Side-chain swaps in a nanobody against a DUF2141 protein

A tyrosine on a beta strand, with small alanines and loop leucines for company, marks this site on a DUF2141 domain-containing protein from Alphaproteobacteria. The binder is a nanobody. All structures and binding effects here are computed, and would need experiments to confirm them.

Target sequence: MKLITATAACIFALAVLSNGHAYADQVSLDVRVDNVRPDQGQVRVALYDESTWLGEPVIGQQIDSTGTSVTVRLLAPASGRYGLAAYQDINQDGRLNRNVLGMPSEPTAFSNDAPMNFGPPRFADAALDVSAPSQTVLTLR

Starting nanobody: QVQLVESGGALVQPGGSLRLSCAASGFTSDPELMRWYRQAPGKEREWVAGMSNVFGGISYEDSVKGRFTISRDDARNTVYLQMNSLKPEDTAVYYCNVDDGREYWGQGTQVTVSS

This is the structural model for those sequences.
Amino acid sequence: MKLITATAACIFALAVLSNGHAYADQVSLDVRVDNVRPDQGQVRVALYDESTWLGEPVIGQQIDSTGTSVTVRLLAPASGRYGLAAYQDINQDGRLNRNVLGMPSEPTAFSNDAPMNFGPPRFADAALDVSAPSQTVLTLR
Amino acid sequence: QVQLVESGGALVQPGGSLRLSCAASGFTSDPELMRWYRQAPGKEREWVAGMSNVFGGISYEDSVKGRFTISRDDARNTVYLQMNSLKPEDTAVYYCNVDDGREYWGQGTQVTVSS
């Protein structure tokens, strides 16, 4: 005769701890970079928020220029407004080379194809709303 | 043989000012990013200020905006951090950091703001 006095009633306390509200919500962004010069250094892509636009990247990635198009994945730390910038480091020196007038001499790209009117683009022109996994294209010029 | 040497850390009263210097050597060209970090006792190292030689942007951590200024001399061998209106919360070891695809760190300089 088996007599089982079973009672483990601790399960209900753990259900509150299992909800996902405590975790950070990263958002993936796949960035395809077009018009790449193959086999010439690396393509460097950086994500910025408004407060750090073109200064300190939120996150960055680099990839070898193995074709005319390359793709990187960036993980934004939260939903928000971001801008993207990329360049191809053709001289493989880890920097954007500049001509004798101090202007960039290597190909660059910005989100929304934001214009470079005698200087870097404004964040407002480059801004993307990043709220769900998504894809975008930068075209080097 | 990249080398970064910070200097200028001192003991200072609240409201005071300091200028930190980072002498950089061994680079063959301008690095992509030049930065200051700090680490307070019992805390993780945190970014304070940076300048991009790629896109020309300068940016600051929110708590230092308007008080701290990052700059670089014309020869581009020295990075500065001008710190004004110092607070006890600014007490930390300050580190110079350079990134040219690989990060380089100095040994740090101590800043102490007595309350």
């Amino acid at each position: 005769m088996k007599l089982i006095t079973a009672t483990a009633a601790c399960i209900f306390a753990l259900a509150v701890l299992s909800n996902g509200h405590a975790y950070a919500d990263q958002v993936s962004l796949d960035v395809r970079v077009d018009n790449v010069r193959p086999d010439q250094g690396q393509v460097r892509v950086a994500l910025y928020d408004e407060s750090t636009w073109l200064g300190e990247p939120v996150i960055g990635q680099q990839i070898d220029s193995t074709g005319t198009s390359v793709t990187v994945r960036l993980l934004a730390p939260a939903s928000g407004r971001y801008g993207l910038a990329a360049y191809q480091d053709i001289n493989q020196d880890g920097r954007l080379n500049r001509n004798v007038l101090g202007m960039p001499s290597e190909p660059t790209a910005f989100s929304n194809d934001a214009p470079m009117n005698f200087g870097p683009p404004r964040f407002a022109d480059a801004a993307l709303d990043v709220s769900a996994p998504s894809q975008t294209v930068l075209t080097l010029r | 043989q990249v080398q970064l040497v910070e200097s200028g850390g001192a003991l200072v009263q609240p409201g005071g000012s300091l200028r930190l210097s980072c002498a950089a050597s061994g680079f063959t060209s301008d690095p992509e990013l030049m930065r200051w970090y700090r680490q307070a006792p019992g805390k993780e190292r945190e970014w304070v200020a940076g300048m991009s030689n790629v896109f020309g942007g300068i940016s600051y951590e929110d708590s230092v905006k308007g008080r701290f200024t990052i700059s670089r001399d014309d020869a581009r061998n020295t990075v500065y951090l001008q710190m004004n209106s110092l607070k006890p919360e600014d007490t930390a070891v300050y580190y110079c950091n350079v990134d040219d695809g690989r990060e380089y760190w100095g040994q740090g300089t101590q800043v102490t703001v007595s309350s």

Numbering runs sequentially along each chain and follows no antibody scheme. At the start, Val54 and Phe55 in the binder's CDR2 loop meet that tyrosine, target Tyr87. In CDR1, Asp30, Glu32 and Arg35 form salt bridges with target Arg95, Arg44 and Glu56, respectively. Each mutant is made from, and compared with, the best design so far, called the parent sequence.

1. Does swapping glutamate 32 to tyrosine and phenylalanine 55 to glutamine weaken or strengthen the binder's grip? It greatly weakens the predicted grip. In the parent sequence, Glu32 pairs with target Arg44, while Phe55 lies against target Leu54, Ala85, Tyr87 and Phe110. The mutant cannot be placed reliably on the target. Losing the charge, the nonpolar ring or both could be responsible, and neither swap is kept.

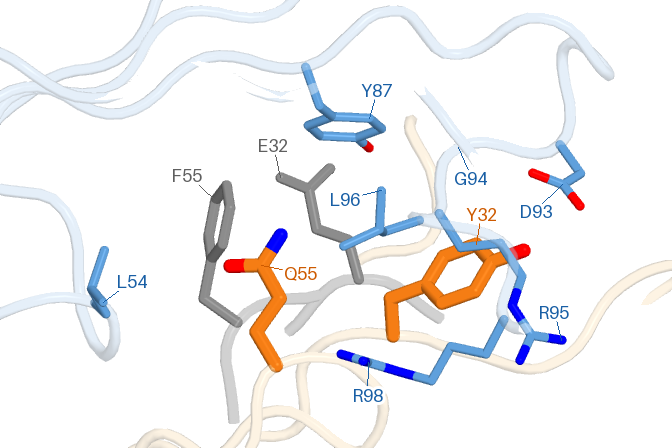
Phenylalanine 55 to glutamine and glutamate 32 to tyrosine, with old side chains in gray, new ones in orange and target residues, including Leu54, Tyr87 and Arg95, in blue. Throughout, dashed lines are the polar contacts of just the one model drawn; the text follows the consensus of the predictions, so the two can differ.

2. Were the binder to carry glycine 57 to tyrosine, how would it fare? Likely far worse than the parent sequence. Gly57 in CDR2 shares a backbone hydrogen bond with target Leu54, and with tyrosine no dependable binding arrangement emerges. A bulky, rigid ring may be hard to fit where the backbones run so close. Glycine stays.

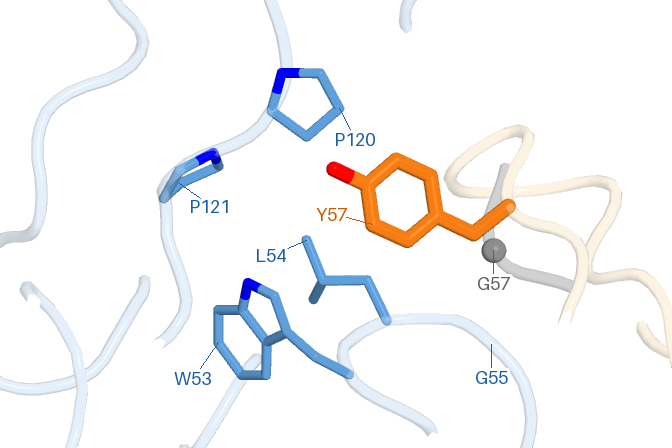
Glycine 57 to tyrosine, beside target Trp53, Leu54 and Gly55.

3. What is the effect of phenylalanine 55 to tryptophan? Favourable: predicted binding improves. Trp55 keeps the contacts with target Leu54, Ala85, Tyr87 and Phe110, extends to Ala86, Leu96 and Thr108, and makes a hydrogen bond to Tyr48. The larger indole probably fills this mostly nonpolar pocket better, and its ring NH offers a donor that phenylalanine lacks. This mutant becomes the parent sequence.

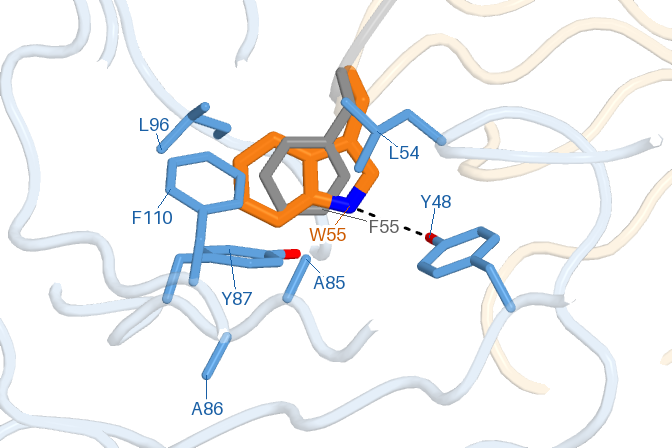
Phenylalanine 55 to tryptophan, among target Tyr48, Leu54, Tyr87 and Phe110.

4. Is valine 54 to alanine predicted to improve on the parent sequence? No, it is a step backward. Like valine, alanine touches target Tyr87 and hydrogen-bonds through its backbone to target Arg98. Since the partners are unchanged, the loss may come from the smaller side chain covering less of the tyrosine ring. Valine is retained.

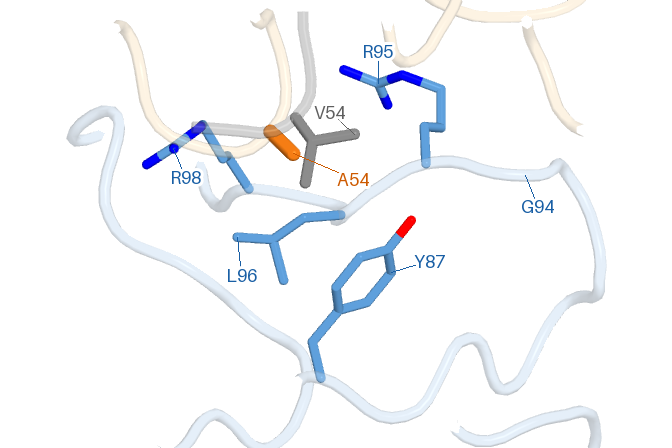
Valine 54 to alanine, with target Tyr87, Leu96 and Arg98.

5. Is aspartate 30 to glutamate likely to hurt the interaction? No, it is expected to stay about the same. In the model of the current parent sequence, Asp30 only grazes target Asp93 and Arg95, and glutamate likewise just brushes Gly94 and Arg95. The longer side chain keeps the charge but seems to find nothing more to hold. The swap is not adopted.

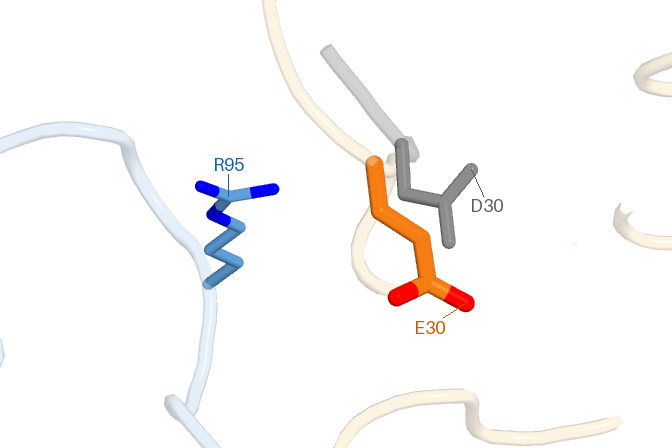
Aspartate 30 to glutamate, near target Arg95.

6. Which word describes binding after serine 52 to arginine, stronger or weaker? Much weaker, by prediction. Ser52 in CDR2 rests against target Gly55, whereas the mutant has no trustworthy position on the target. A small residue facing a glycine lets the loops approach closely, which probably leaves little room for a long, charged side chain. Serine remains.

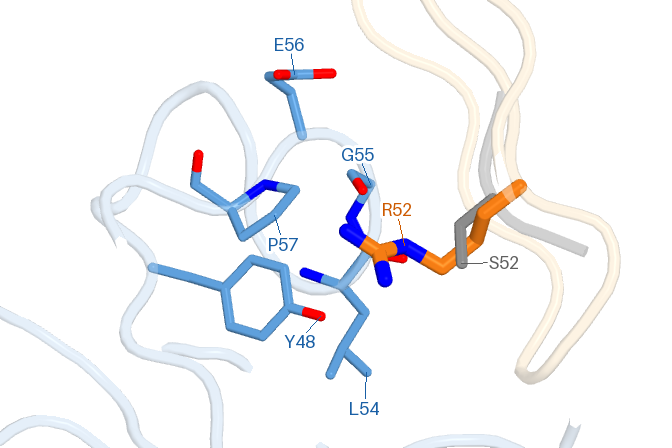
Serine 52 to arginine, with target Leu54, Gly55, Glu56 and Pro57.

7. Does serine 29 to lysine loosen or tighten the binder's hold? It tightens the modelled hold. Ser29 in CDR1 hydrogen-bonds to the backbone of target Asp93. Lysine instead lies against target Gly94, with its charge near the similarly positive Arg44. Elsewhere, binder Asp30 gains contact with target Leu96 and a hydrogen bond to its backbone, and binder Trp55 reaches target Pro104. These wider gains may outweigh any repulsion. Lys29 joins Trp55 in the parent sequence.

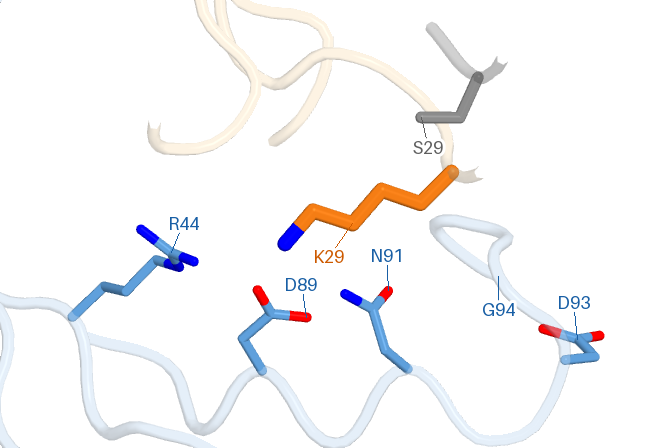
Serine 29 to lysine, near target Arg44, Asp89, Asp93 and Gly94.

8. How would a binder with glycine 57 to glutamine compare with the parent sequence? Likely on par. The backbone hydrogen bond with target Leu54 gives way to packing against that residue, and the binder shifts. Its framework Trp47 gains contact with target Thr52 and a hydrogen bond to Glu56. Binder Lys29 moves from target Gly94 to Asp93, and binder Asp30 lets go of target Leu96. Gains and losses appear to cancel, and flexibility may let glutamine fit where tyrosine does not. The parent sequence is unchanged.

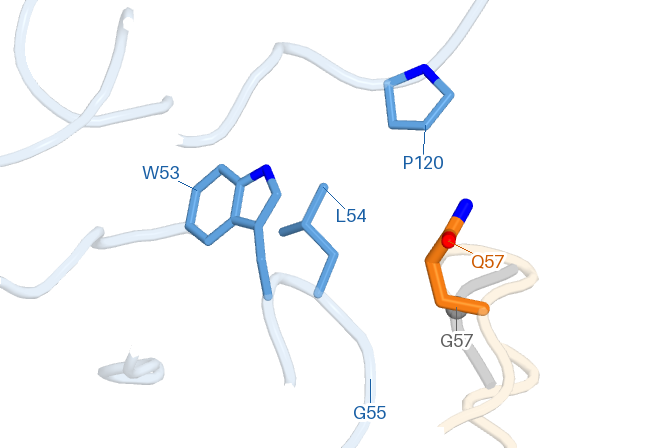
Glycine 57 to glutamine, beside target Trp53, Leu54 and Gly55.

9. How does tryptophan 55 to glutamine affect binding? Very unfavourably: computed binding suffers badly. Trp55 hydrogen-bonds to target Tyr48 and nestles among Leu54, Ala85, Ala86, Tyr87, Met103, Pro104, Thr108 and Phe110. With glutamine, no convincing complex forms in the model. Glutamine can also donate a hydrogen bond, so the broad aromatic surface is probably what this pocket needs most. Tryptophan stays.

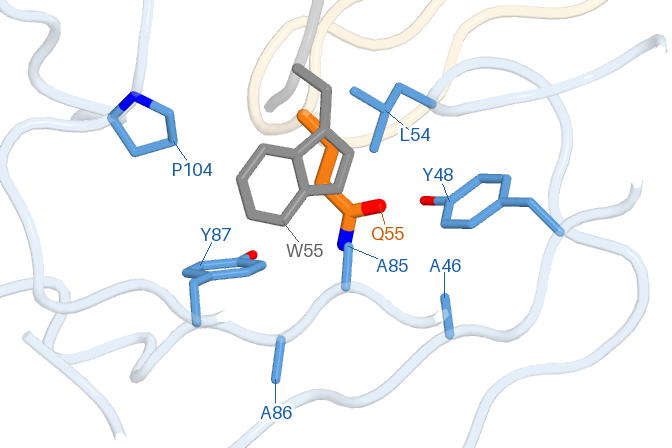
Tryptophan 55 to glutamine, among target Tyr48, Leu54, Tyr87 and Pro104.

10. Is the valine 54 to serine mutant predicted to be an improvement? No, it is a large step backward. Val54 sits against target Tyr87 and Leu96, with its backbone bonded to Arg98, while the mutant's placement is uncertain. Serine is both small and polar, and its larger penalty compared with alanine suggests that this patch prefers a nonpolar partner. The swap is dropped.

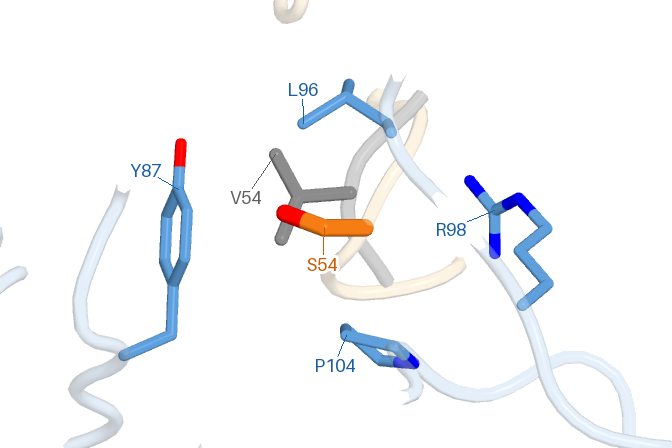
Valine 54 to serine, with target Tyr87, Leu96, Arg98 and Pro104.

11. Are aspartate 30 to threonine and valine 54 to tyrosine together likely to hurt the interaction? Yes, the predicted harm is severe. Asp30 lies along target Arg95 and Leu96, forming a salt bridge with the arginine and hydrogen bonds to the backbones of Gly94 and Leu96. Binder Val54 contacts target Tyr87, Leu96 and Arg98. The mutant finds no reliable fit. Threonine removes a charge and tyrosine may crowd the space that valine fills, but their effects cannot be separated. Neither is kept.

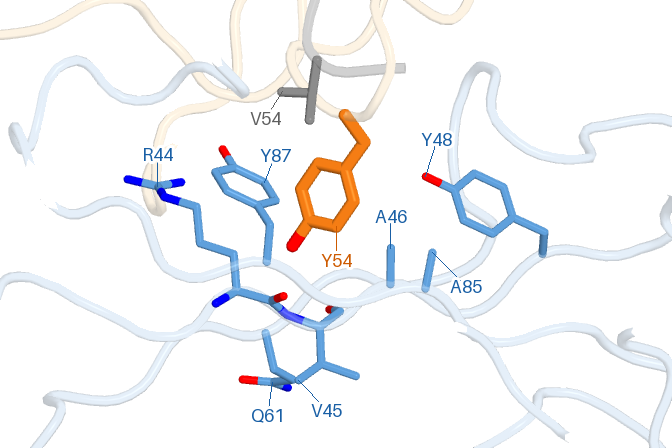
Valine 54 to tyrosine, with target Arg44, Tyr48, Ala85 and Tyr87.

12. With asparagine 53 to alanine and tryptophan 55 to phenylalanine, is binding stronger or weaker? Far weaker, as computed. Ala53 preserves the backbone hydrogen bond to target Arg98. Phe55 still occupies the pocket, but loses the bond to target Tyr48 and the contacts with Met103, Pro104 and Thr108. The smaller ring probably explains some of the decline, in line with mutant 3, though alanine may contribute too. The parent sequence stands.

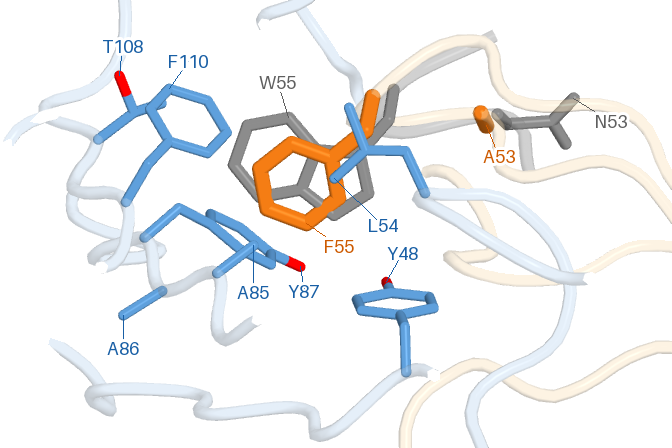
Tryptophan 55 to phenylalanine and asparagine 53 to alanine, with target Tyr48, Tyr87, Thr108 and Phe110.

13. Does isoleucine 58 to tyrosine weaken or strengthen the grip? It weakens the predicted grip sharply. Ile58 in CDR2 only skims target Gly55, and tyrosine makes no lasting contact, so local interactions do not explain the drop. Farther away, binder Lys29 loses target Gly94, binder Asp30 loses its hydrogen bond to target Leu96, and binder Trp55 loses target Pro104. Isoleucine may help hold the binding loops in position, and it is retained.

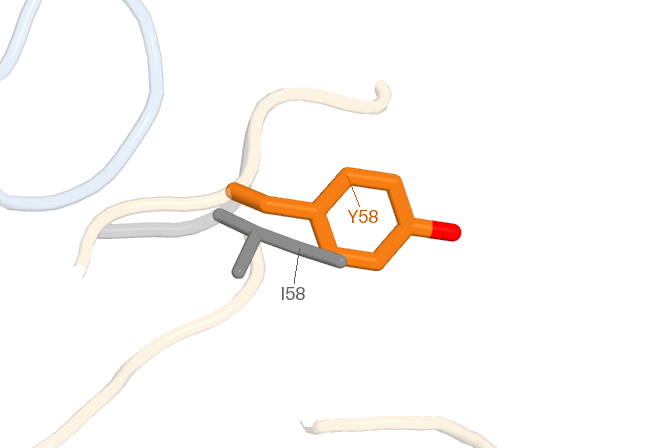
Isoleucine 58 to tyrosine, with no target residue near enough to be drawn.

14. Were the binder to carry arginine 35 to asparagine and serine 59 to asparagine, how would it fare? Likely much worse than the parent sequence. Both original residues engage target Glu56, Arg35 through a salt bridge and Ser59 through a hydrogen bond to its backbone. Ser59 also touches target Thr52. The mutant has no well-defined binding mode, perhaps because its hold on this loop is disrupted. Either swap could be the cause, and both are discarded.

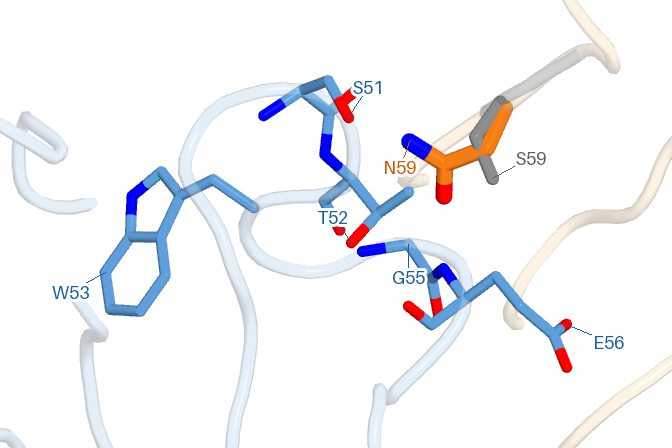
Serine 59 to asparagine, near target Thr52, Gly55 and Glu56.

15. What effect do lysine 29 to glutamine and glutamate 32 to aspartate have? An unfavourable one: modelled binding suffers. Glu32, although near the negative target Asp89, forms a salt bridge with Arg44 and a hydrogen bond to Tyr87. Aspartate makes neither and only brushes target Gly94 and Arg95, while Gln29 trades lysine's contact with Gly94 for a glancing one with Asp93. Binder Asp30 and Asn53 lose their links to target Leu96 and Arg98, respectively, though binder Trp55 picks up Leu96. Aspartate may be too short, but the swap at 29 could share the blame. Neither goes forward.

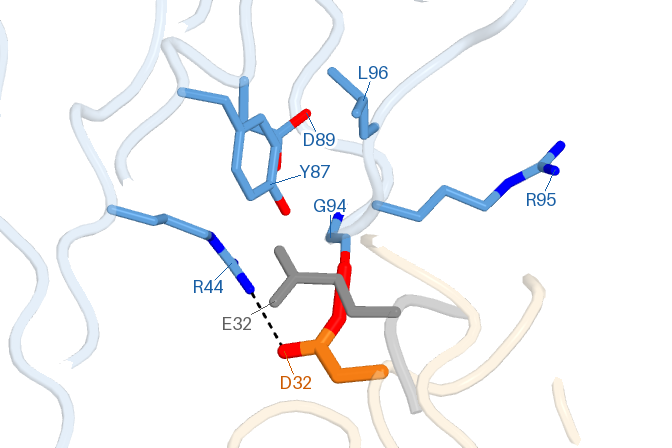
Glutamate 32 to aspartate, with target Arg44, Tyr87, Asp89 and Arg95.

16. Is the mutant with asparagine 53 to leucine and glycine 57 to glutamine predicted to improve on the parent sequence? Yes, it is an improvement. Leu53 keeps the backbone hydrogen bond to target Arg98. As in mutant 8, Gln57 exchanges a backbone bond for packing against target Leu54, and binder Trp47 gains its links to target Thr52 and Glu56. This time, binder Lys29 and Asp30 keep their contacts. Since Gln57 alone is neutral, leucine appears to make the difference, by itself or in combination, although its own contacts do not show why. Both swaps are kept.

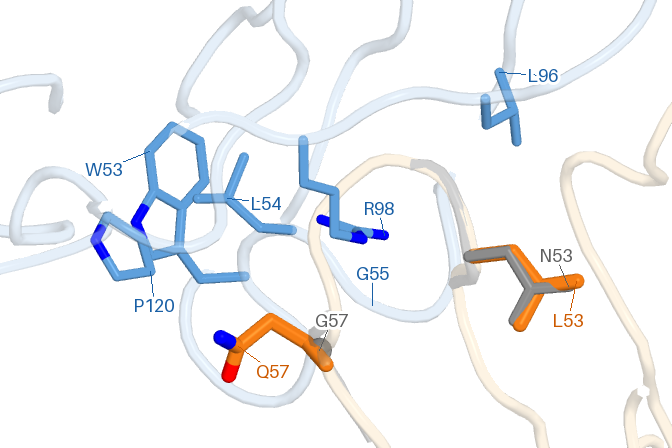
Glycine 57 to glutamine and asparagine 53 to leucine, with target Trp53, Leu54, Leu96 and Arg98.

The best design overall is mutant 16, which carries Lys29, Leu53, Trp55 and Gln57. It is predicted to bind far better than the starting nanobody, and its interface is modelled with confidence.

Final sequence: QVQLVESGGALVQPGGSLRLSCAASGFTKDPELMRWYRQAPGKEREWVAGMSLVWGQISYEDSVKGRFTISRDDARNTVYLQMNSLKPEDTAVYYCNVDDGREYWGQGTQVTVSS

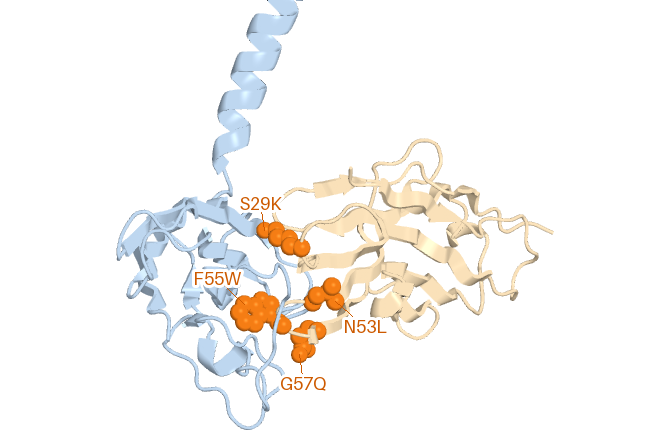
The whole final complex, with the target in pale blue, the binder in pale orange and the side chains that differ from the start as orange spheres.

What does this target want from a binder? The predictions favour a large aromatic side chain at binder position 55, where tryptophan fills the pocket around target Leu54, Tyr87 and Phe110 and hydrogen-bonds to Tyr48. Beside it, they favour a compact, nonpolar valine at 54, with the backbone at 53 and 54 bonded to target Arg98. Binder Leu53 and Gln57 are favoured as a pair.

Around this core, the preferred models keep binder Asp30, Glu32 and Arg35 paired with target Arg95, Arg44 and Glu56, though no mutant isolates the value of any one of these charges. They also favour lysine at 29, which in the final model touches target Gly94 and forms a salt bridge with Asp89. The predictions argue against a smaller or polar residue at 54 or 55, arginine in place of the small serine at 52, and tyrosine at 57 or 58, even though position 58 hardly meets the target.